Interviewer: The target is a cytosolic fatty-acid binding protein from Biomphalaria, and the starting design is a 65-residue minibinder.

Target: MAQAFAGVWKIQKIEGAEEYFNAIGHAEMAKDIANITEVEVQVVGKTVTTISKFEGKDNKVDIVVLDDTTEKEGPDGVKIVSKAYMDGATFRQEGSAGNDNWKVTRYIQDGASISEIIAKGTTLKITMVKA

Starting design: MKRKPTMEEIEEDVIRQLLAMLIGGSLKFDAFTGANLEEVVEALTELDGLEPEAVKEAWRRLARR

Predicted complex (target, then binder):
């Protein structure tokens, strides 16, 4: 199921970036997301490793474990709860920090990987195609 | 052998790591939540060899903007 997301992808389209990055307090990311040249996704068991490649810079790695509920208290005392899981062929991650929530939905459409990231009343949509 | 990165270079690595967390699905939406900082410090120190206090300083500089 999650294996469908595995592979090397290129960002084809980004929608809603300015509003999204402003809303989450990371406005600086809006200008830098275009520097991602490739995204490699590796799926081994329930571990999803995402490697983001930047032109002329070191790769950066993110790791998500499916069906593992994360419950943490941040250094500021805010309780953070999140879970990533497969809903059929759709990847979902849902989380909360205090009274705020975020949601990631990722699916395959016509061979493209579509990510919809929702927070603070905004939606960031990222379309990736096989490289 | 490598020279010590500038604070500006570390700030850029913080931003790239935050972008990687966004793409991977682990970014918490509050920009300056301690949990995002904690993950950024861990990744940049363990994978990129940066000094933890320099990463934290870069984070604080970005947060003031």
């Amino acid at each position: 199921m999650a294996q469908a997301f595995a592979g090397v992808w290129k960002i084809q389209k980004i929608e809603g970036a300015e509003e999204y990055f402003n809303a989450i307090g990371h406005a600086e990311m809006a200008k830098d997301i275009a520097n991602i040249t490739e995204v490699e996704v590796q799926v081994v068991g329930k571990t999803v490793t995402t490697i983001s490649k930047f032109e002329g810079k070191d790769n950066k790695v993110d790791i998500v474990v499916l069906d593992d509920t994360t419950e943490k208290e941040g250094p500021d005392g805010v309780k953070i709860v999140s879970k990533a899981y497969m809903d059929g062929a759709t990847f979902r991650q849902e989380g909360s920090a205090g009274n705020d929530n975020w949601k990631v939905t990722r699916y395959i459409q016509d061979g493209a990987s579509i990510s919809e990231i929702i927070a603070k009343g905004t939606t960031l949509k990222i379309t990736m195609v096989k490289a | 052998m490598k020279r010590k990165p500038t604070m500006e270079e570390i700030e850029e690595d913080v931003i790239r790591q935050l972008l990687a967390m966004l793409i991977g699905g682990s970014l918490k939406f509050d920009a300056f939540t301690g949990a995002n900082l904690e993950e950024v410090v861990e990744a940049l120190t363990e994978l990129d060899g940066l000094e933890p206090e320099a990463v934290k300083e870069a984070w604080r500089r970005l947060a003031r903007r």

How does it sit?

Designer: The binder's first helix lays Leu18, Leu19, Leu22 and Ile23 against largely nonpolar target residues, including Phe21, Met29, Ile33 and Val39. The following loop reaches target Gln93 and Trp102, and both helices touch target Lys60. All structures and outcomes here are computed, not measured.

Interviewer: The first candidate changes binder Gly24 to Ala, Ser26 to Asp and Asp48 to Ser. Gly24 grazes target Thr50 and Arg106, Ser26 hydrogen-bonds to target Asp62, and Asp48 pairs with target Lys60. What does this do to the complex?

Designer: It is predicted to weaken it greatly, and no reliable pose emerges. Placing an acid beside Asp62 could be responsible, but the changes cannot be separated.

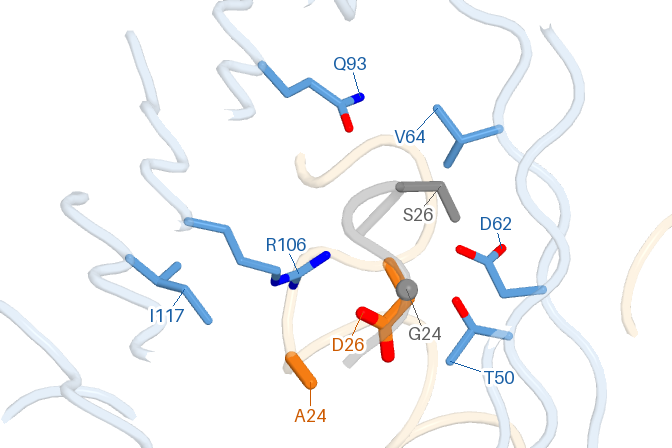
Ser26 to Asp and Gly24 to Ala, overlaid on the earlier pose near target Thr50, Asp62 and Arg106, with old side chains gray, new ones orange and target residues blue. Throughout, dashed lines are the polar contacts of just the one model drawn; the description keeps to bonds found in a majority of the models.

Interviewer: Binder Phe29 rests against target Asp100, Trp102, Ala119 and Lys120. Does Phe29 to Tyr weaken or strengthen the grip?

Designer: Neither, the predicted grip is essentially unchanged, so we keep the starting design. Tyrosine stays on Trp102 and hydrogen-bonds to Asp100, but trades Ala119 for Ala97. The ring probably matters more than the hydroxyl.

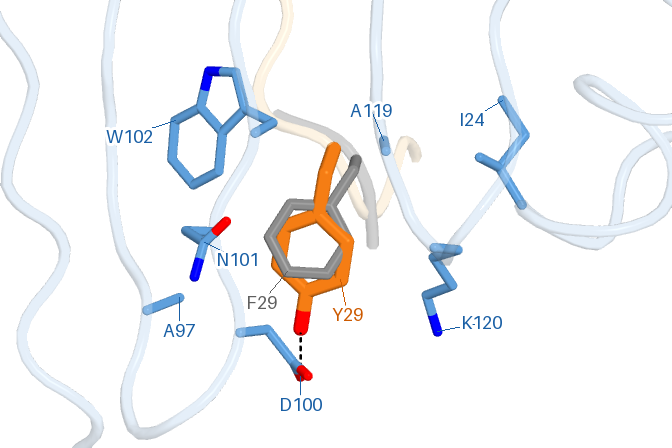
Phe29 to Tyr, with target Asp100, Trp102 and Lys120.

Interviewer: Binder Thr33, in the loop, only brushes target Ile80. Judge Thr33 to Phe: does binding drop?

Designer: No, predicted binding climbs, and this becomes the incumbent. Phe33 finds no consistent partner in this model, so its contacts don't explain the gain. Elsewhere, binder Glu39 no longer sits near the like charge of target Asp62, which may help.

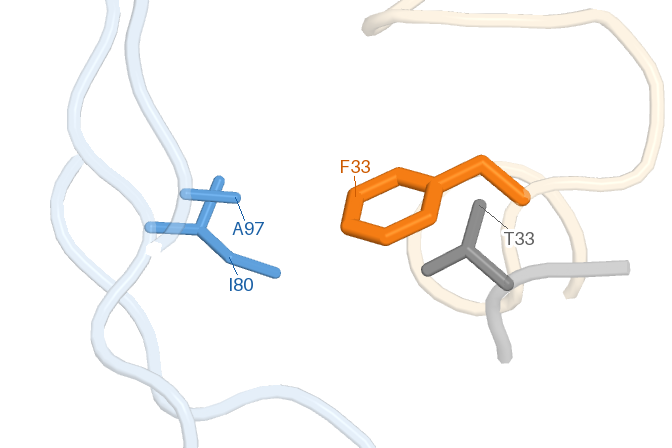
Thr33 to Phe, with target Ile80 and Ala97.

Interviewer: Binder Ser26 now hydrogen-bonds to target Asp62 through both side chain and backbone. Is Ser26 to Glu likely to reinforce the interaction?

Designer: No, the prediction is that it undermines it. Glutamate lies against Asp62 and Val64 without those bonds, and binder Met21 loses Asp62 too. A small hydrogen-bond donor presumably suits this acidic neighbor better than another acid.

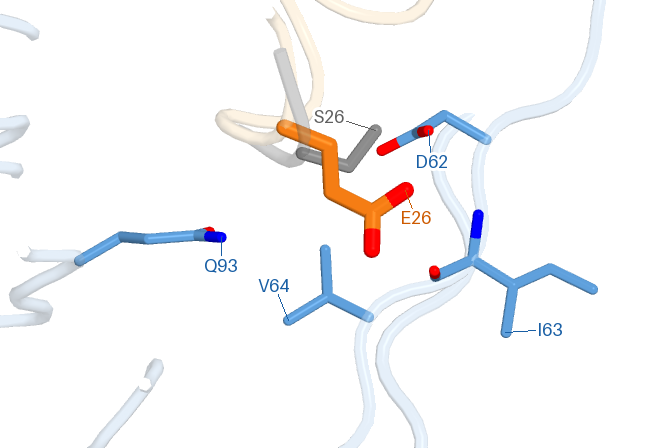
Ser26 to Glu, with target Asp62 and Val64.

Interviewer: Binder Ala20 sits against target Lys60. What does Ala20 to Lys do to the strength of the complex?

Designer: It weakens it sharply in the model. The lysine reaches target Ser52, Phe54 and the Asp58 backbone, but binder Asp13 loses its salt bridge to Lys60. A long, positive side chain probably crowds that lysine.

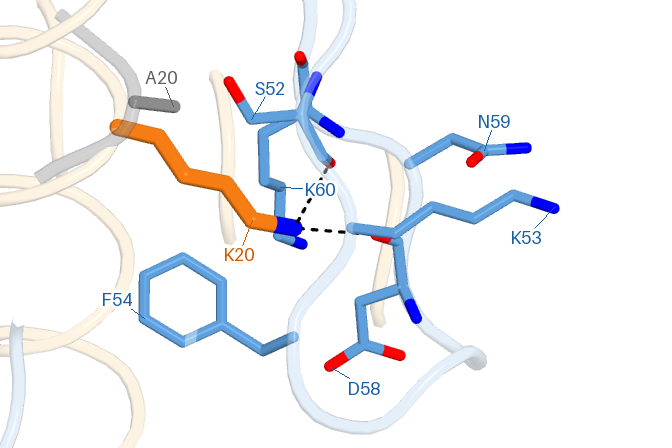
Ala20 to Lys, with target Ser52, Phe54, Asp58 and Lys60.

Interviewer: Binder Lys28 lies along target Ile80 and Trp102. Does Lys28 to Pro loosen or tighten the hold?

Designer: The computed hold is far looser. Proline keeps Trp102 but loses Ile80, and the salt bridge from binder Glu38 to target Lys72 disappears. Proline lacks lysine's reach and may also constrain the loop awkwardly.

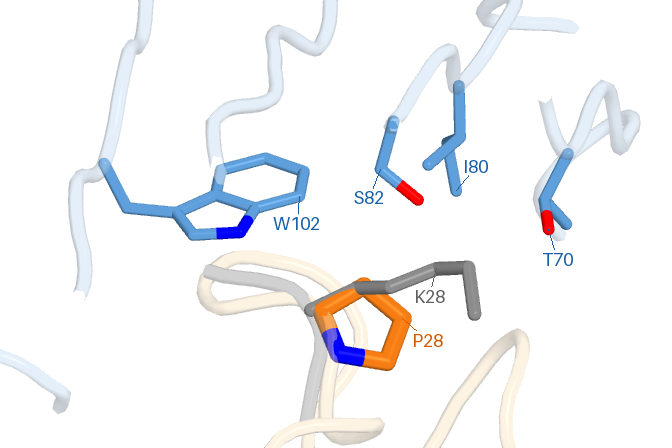
Lys28 to Pro, with target Ile80 and Trp102.

Interviewer: Binder Gln17 hydrogen-bonds to the backbone of target Val61. With Gln17 to Ser, does binding fall?

Designer: Yes, it is predicted to fall steeply. Serine merely skims Lys60, and the bond to Val61 is gone. It is polar like glutamine, but apparently too short to span the gap.

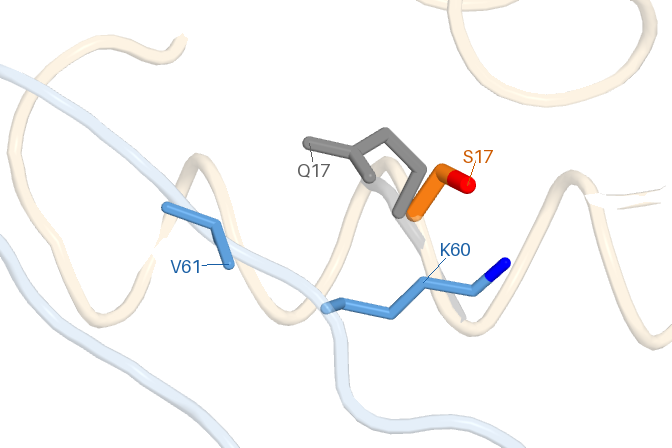
Gln17 to Ser, with target Lys60 and Val61.

Interviewer: Next are Ile15 to Asp, Asp30 to Val and Gly34 to Ala. Binder Ile15 contacts target Met29 and Asp32, while Asp30 and Gly34 just graze target Lys120 and Pro75, respectively. Are these likely to reinforce the interaction?

Designer: No, they are expected to undermine it badly. Asp15 gives up its packing and faces the like charge of Asp32. Val30 settles on target Trp102 while binder Phe29 leaves it. Either could hurt.

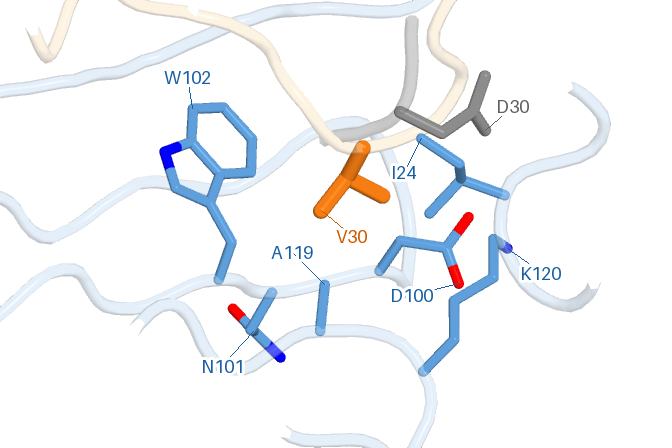
Asp30 to Val, with target Asp100, Trp102 and Lys120.

Interviewer: What about Asp30 to Phe alone, replacing that faint contact with target Lys120?

Designer: The modelled complex is much weaker. Phe30 gains target Trp102, Val104 and Ile117, but binder Lys28 and Phe29 both lose Trp102. The new ring seems to compete with its own neighbors, so added hydrophobic contact need not be a net gain.

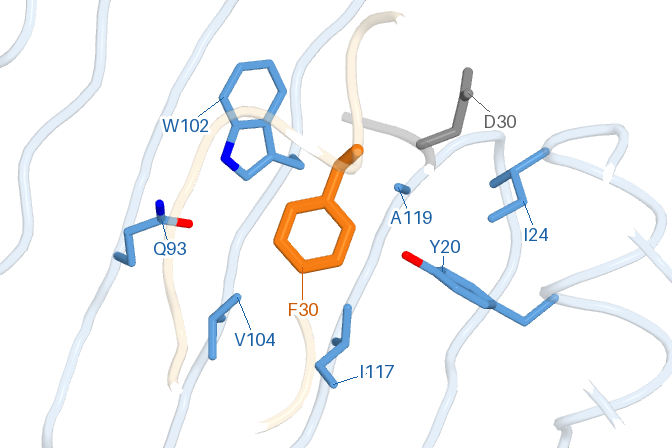
Asp30 to Phe, with target Trp102, Val104 and Ile117.

Interviewer: Back to binder Ala20, against target Lys60. Does Ala20 to Thr weaken or strengthen the grip?

Designer: Neither, by prediction, and the incumbent stays. Threonine hydrogen-bonds to target Ser52 and touches Lys60 and Val61, while binder Leu19 loses target Phe54. It appears small enough to fit, with gain and loss roughly cancelling.

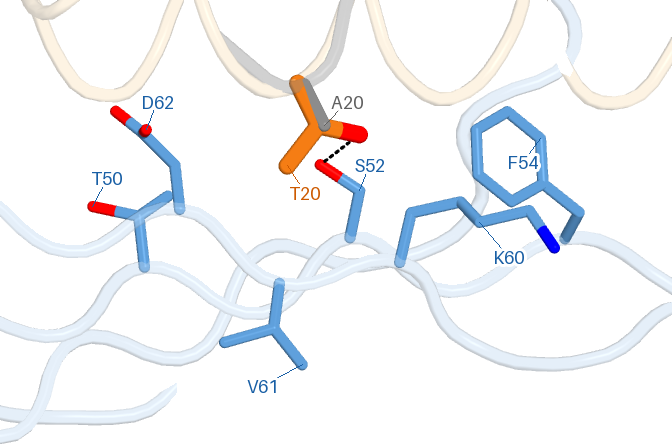
Ala20 to Thr, with target Ser52, Lys60 and Val61.

Interviewer: Judge Ala20 to Asn, at that same Lys60 contact: does binding drop?

Designer: Yes, predicted binding drops, though less than with lysine. Asparagine hydrogen-bonds to the target backbone at Thr50, Ser52 and Lys60, yet binder Ser26 loses its backbone bond to Asp62. The series suggests that compactness matters more here than hydrogen bonding.

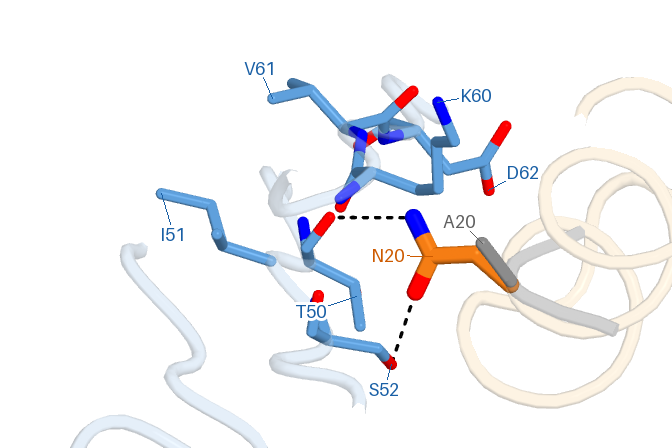
Asn replacing Ala20, with target Thr50, Ser52 and Lys60.

Interviewer: Now take Ile15 to Glu, Gln17 to Ser and Ala35 to Tyr. The original residues meet target Met29 and Asp32, the Val61 backbone, and Ile80, respectively. Is the interaction likely to be reinforced?

Designer: No, it is much weaker in the prediction. Glu15 keeps its packing but brings negative charge to Asp32, and Ser17 bonds to Lys60 instead of Val61. Tyr35 reaches target Val78, Ala97 and Asp100. Ser17 was costly alone, so the others are hard to judge.

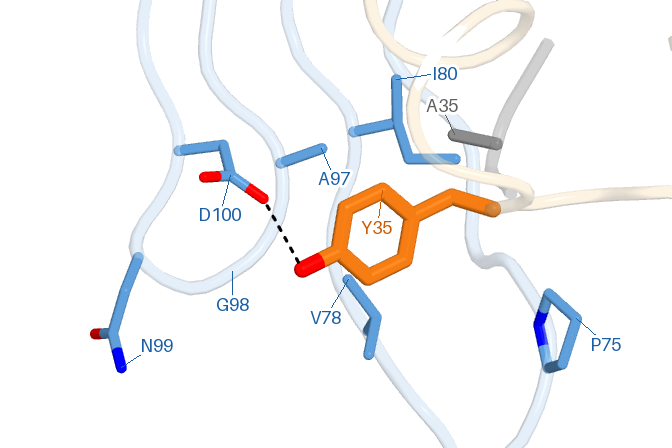
Ala35 to Tyr, with the old binder overlaid on the new pose near target Val78, Ala97 and Asp100.

Interviewer: Binder Gly34, in the second helix, has only a glancing contact with target Pro75. What does Gly34 to Ile do?

Designer: Nothing notable to predicted strength, so it isn't kept. Isoleucine does rest on Pro75, and other contacts persist. There seems to be room here but little reward for filling it.

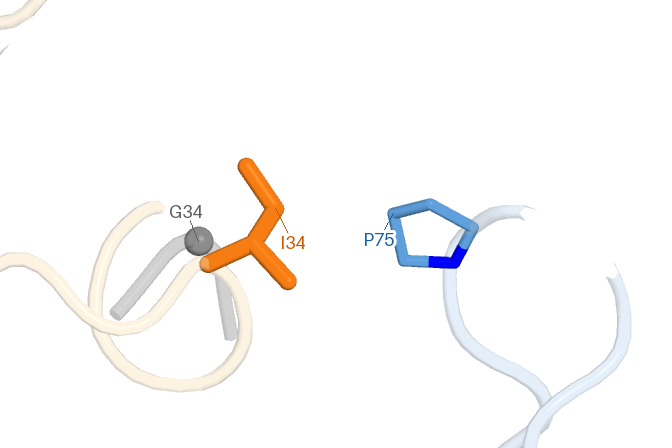
Gly34 to Ile, with target Pro75.

Interviewer: Consider Gln17 to Gly, Leu19 to Met and Ala35 to Tyr. Gln17 bonds to target Val61, Ala35 touches target Ile80, and Leu19 nestles among target Phe21, Met29, Asp32, Ile33 and Phe54. Weaker grip or stronger?

Designer: Far weaker, as computed. Gly17 loses the Val61 bond, Met19 misses Phe54, and Tyr35 adds Val78 and Ala97. The missing glutamine is again a suspect, though this candidate doesn't isolate it.

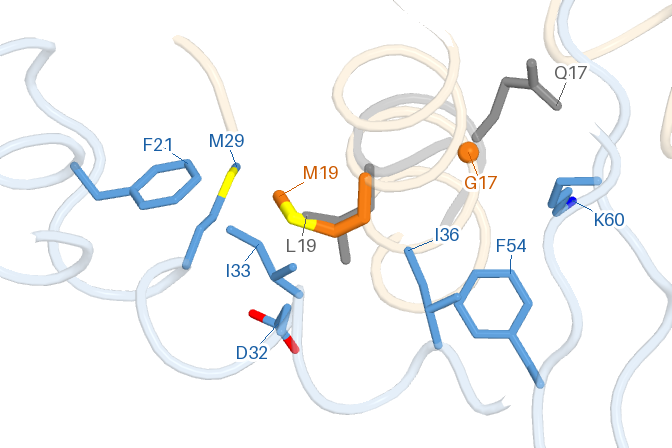
Leu19 to Met and Gln17 to Gly, with target Met29, Phe54 and Lys60.

Interviewer: Binder Glu12 hardly reaches target Lys57. Arg16 lies against target Phe54, Lys57 and Lys60, and Glu38 forms a salt bridge with target Lys72. With Glu12 to Asp, Arg16 to Asn and Glu38 to Gln, does binding drop?

Designer: No, it is predicted to climb, and all three enter the incumbent. Asp12 forms a salt bridge with Lys57, while Asn16 keeps Phe54 and Lys60 without putting positive charge beside Lys57. Gln38 gives up its salt bridge, and binder Phe29 gains target Val104. Better charge matching around Lys57 is plausible, but no single change can claim the credit.

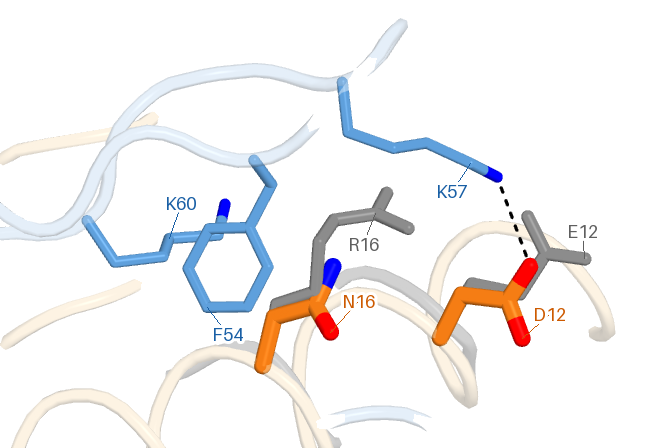
Arg16 to Asn and Glu12 to Asp, with target Phe54, Lys57 and Lys60.

Interviewer: Next come Gln17 to Asp, Ile23 to Trp and Gly25 to Gln. Gln17 bonds to target Val61, Ile23 contacts target Val39 and Ile126, and the backbones of Ile23 and Gly25 bond to target Arg106 and Gln93, respectively. Is reinforcement likely?

Designer: No, predicted binding is severely undermined, with no trustworthy placement of the binder. Extra bulk at 23 and 25 may not fit, and Asp17 may fall short of Val61, but no contacts are available to check.

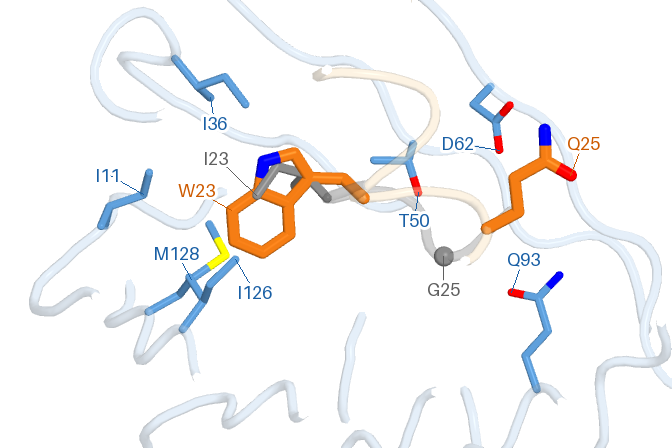
Ile23 to Trp and Gly25 to Gln, with target Ile36, Gln93 and Ile126.

Interviewer: In this incumbent, binder Lys28 still lies on target Ile80 and Trp102, but is also near the like charge of target Lys72. What does Lys28 to Pro do here?

Designer: It again greatly weakens the modelled complex. Ile80 is lost, along with binder Leu27's backbone bond to target Gln93. Any relief from repulsion seems outweighed by poorer packing and a disturbed loop.

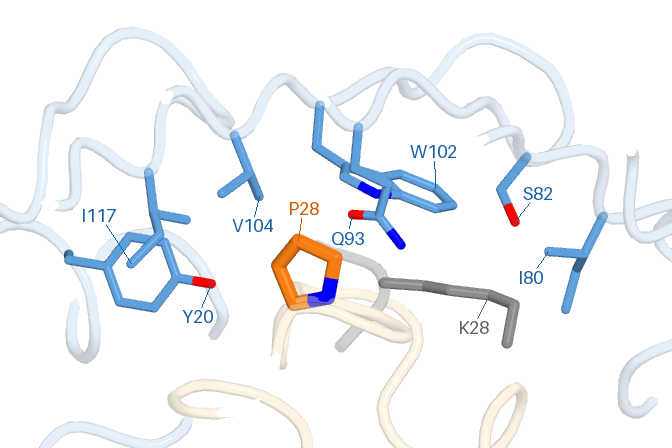
Lys28 to Pro, with target Ile80, Gln93 and Trp102.

Interviewer: Binder Asp30 now touches target Ala97 and Asp100, while Leu44 and Leu47 rest on target Lys60 and Val61, respectively. Do Asp30 to Tyr, Leu44 to Phe and Leu47 to Ile weaken or strengthen the grip?

Designer: They are predicted to weaken it greatly, and the binder shifts position. Tyr30 moves onto target Trp102, Val104 and Ile117, as Phe30 did, while Phe44 and Ile47 keep no lasting contact. Either the loop change or the helix changes could be at fault.

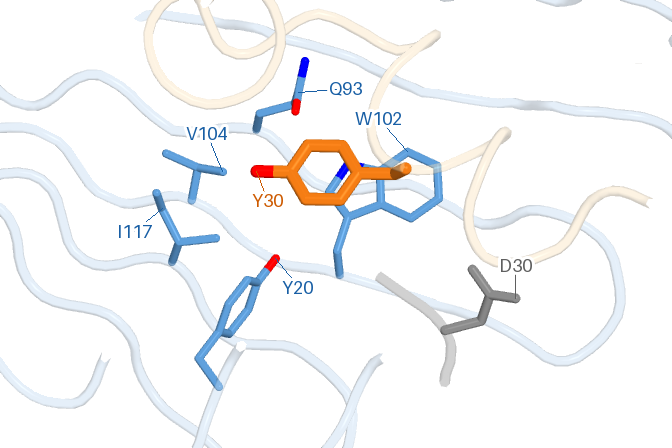
Asp30 to Tyr, with the old binder overlaid on the new pose near target Trp102, Val104 and Ile117.

Interviewer: Which design is best overall?

Designer: The one carrying Thr33 to Phe, Glu12 to Asp, Arg16 to Asn and Glu38 to Gln. It is predicted to bind far better than the start, with a confidently modelled interface. In this model, Phe33 does have partners: target Tyr20, Phe21, Ile24, His26 and Met29.

Final design: MKRKPTMEEIEDDVINQLLAMLIGGSLKFDAFFGANLQEVVEALTELDGLEPEAVKEAWRRLARR

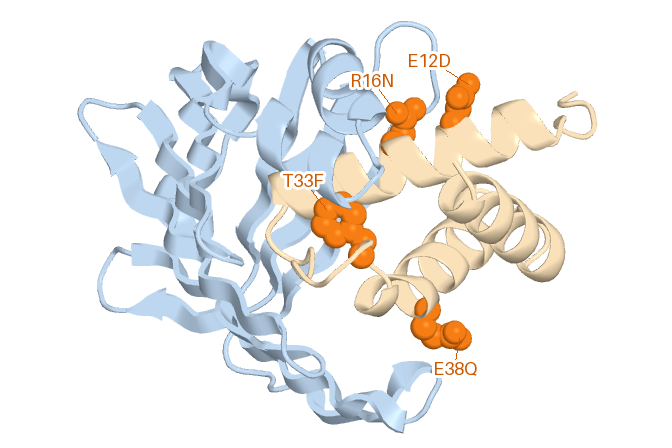
The whole final complex, with the target pale blue, the binder pale orange and side chains that differ from the start as orange spheres.

Interviewer: What does this target want from a binder?

Designer: The predictions favor a nonpolar face on the first helix, with binder Ile15, Leu18 and Leu19 around target Met29, and Leu22 and Ile23 on Ile126. They favor aromatic rings at binder 29, against target Trp102, and at 33, plus a long side chain at 28 to reach Ile80.

The favored polar residues are Gln17 for the target's Val61 backbone, Ser26 for its Asp62, and acids at 12, 13 and 48 for its Lys57 and Lys60, with neutral Asn16 alongside. Evidence for Asp12 and Asn16 comes only from a combined change. Position 20 does best as alanine or threonine.

The predictions argue against shortening Gln17, a longer side chain at 20, an acid at 26, proline at 28 and bulky hydrophobes at 30, and less certainly against acids at 15. Throughout, new contacts tend not to pay when they displace existing ones.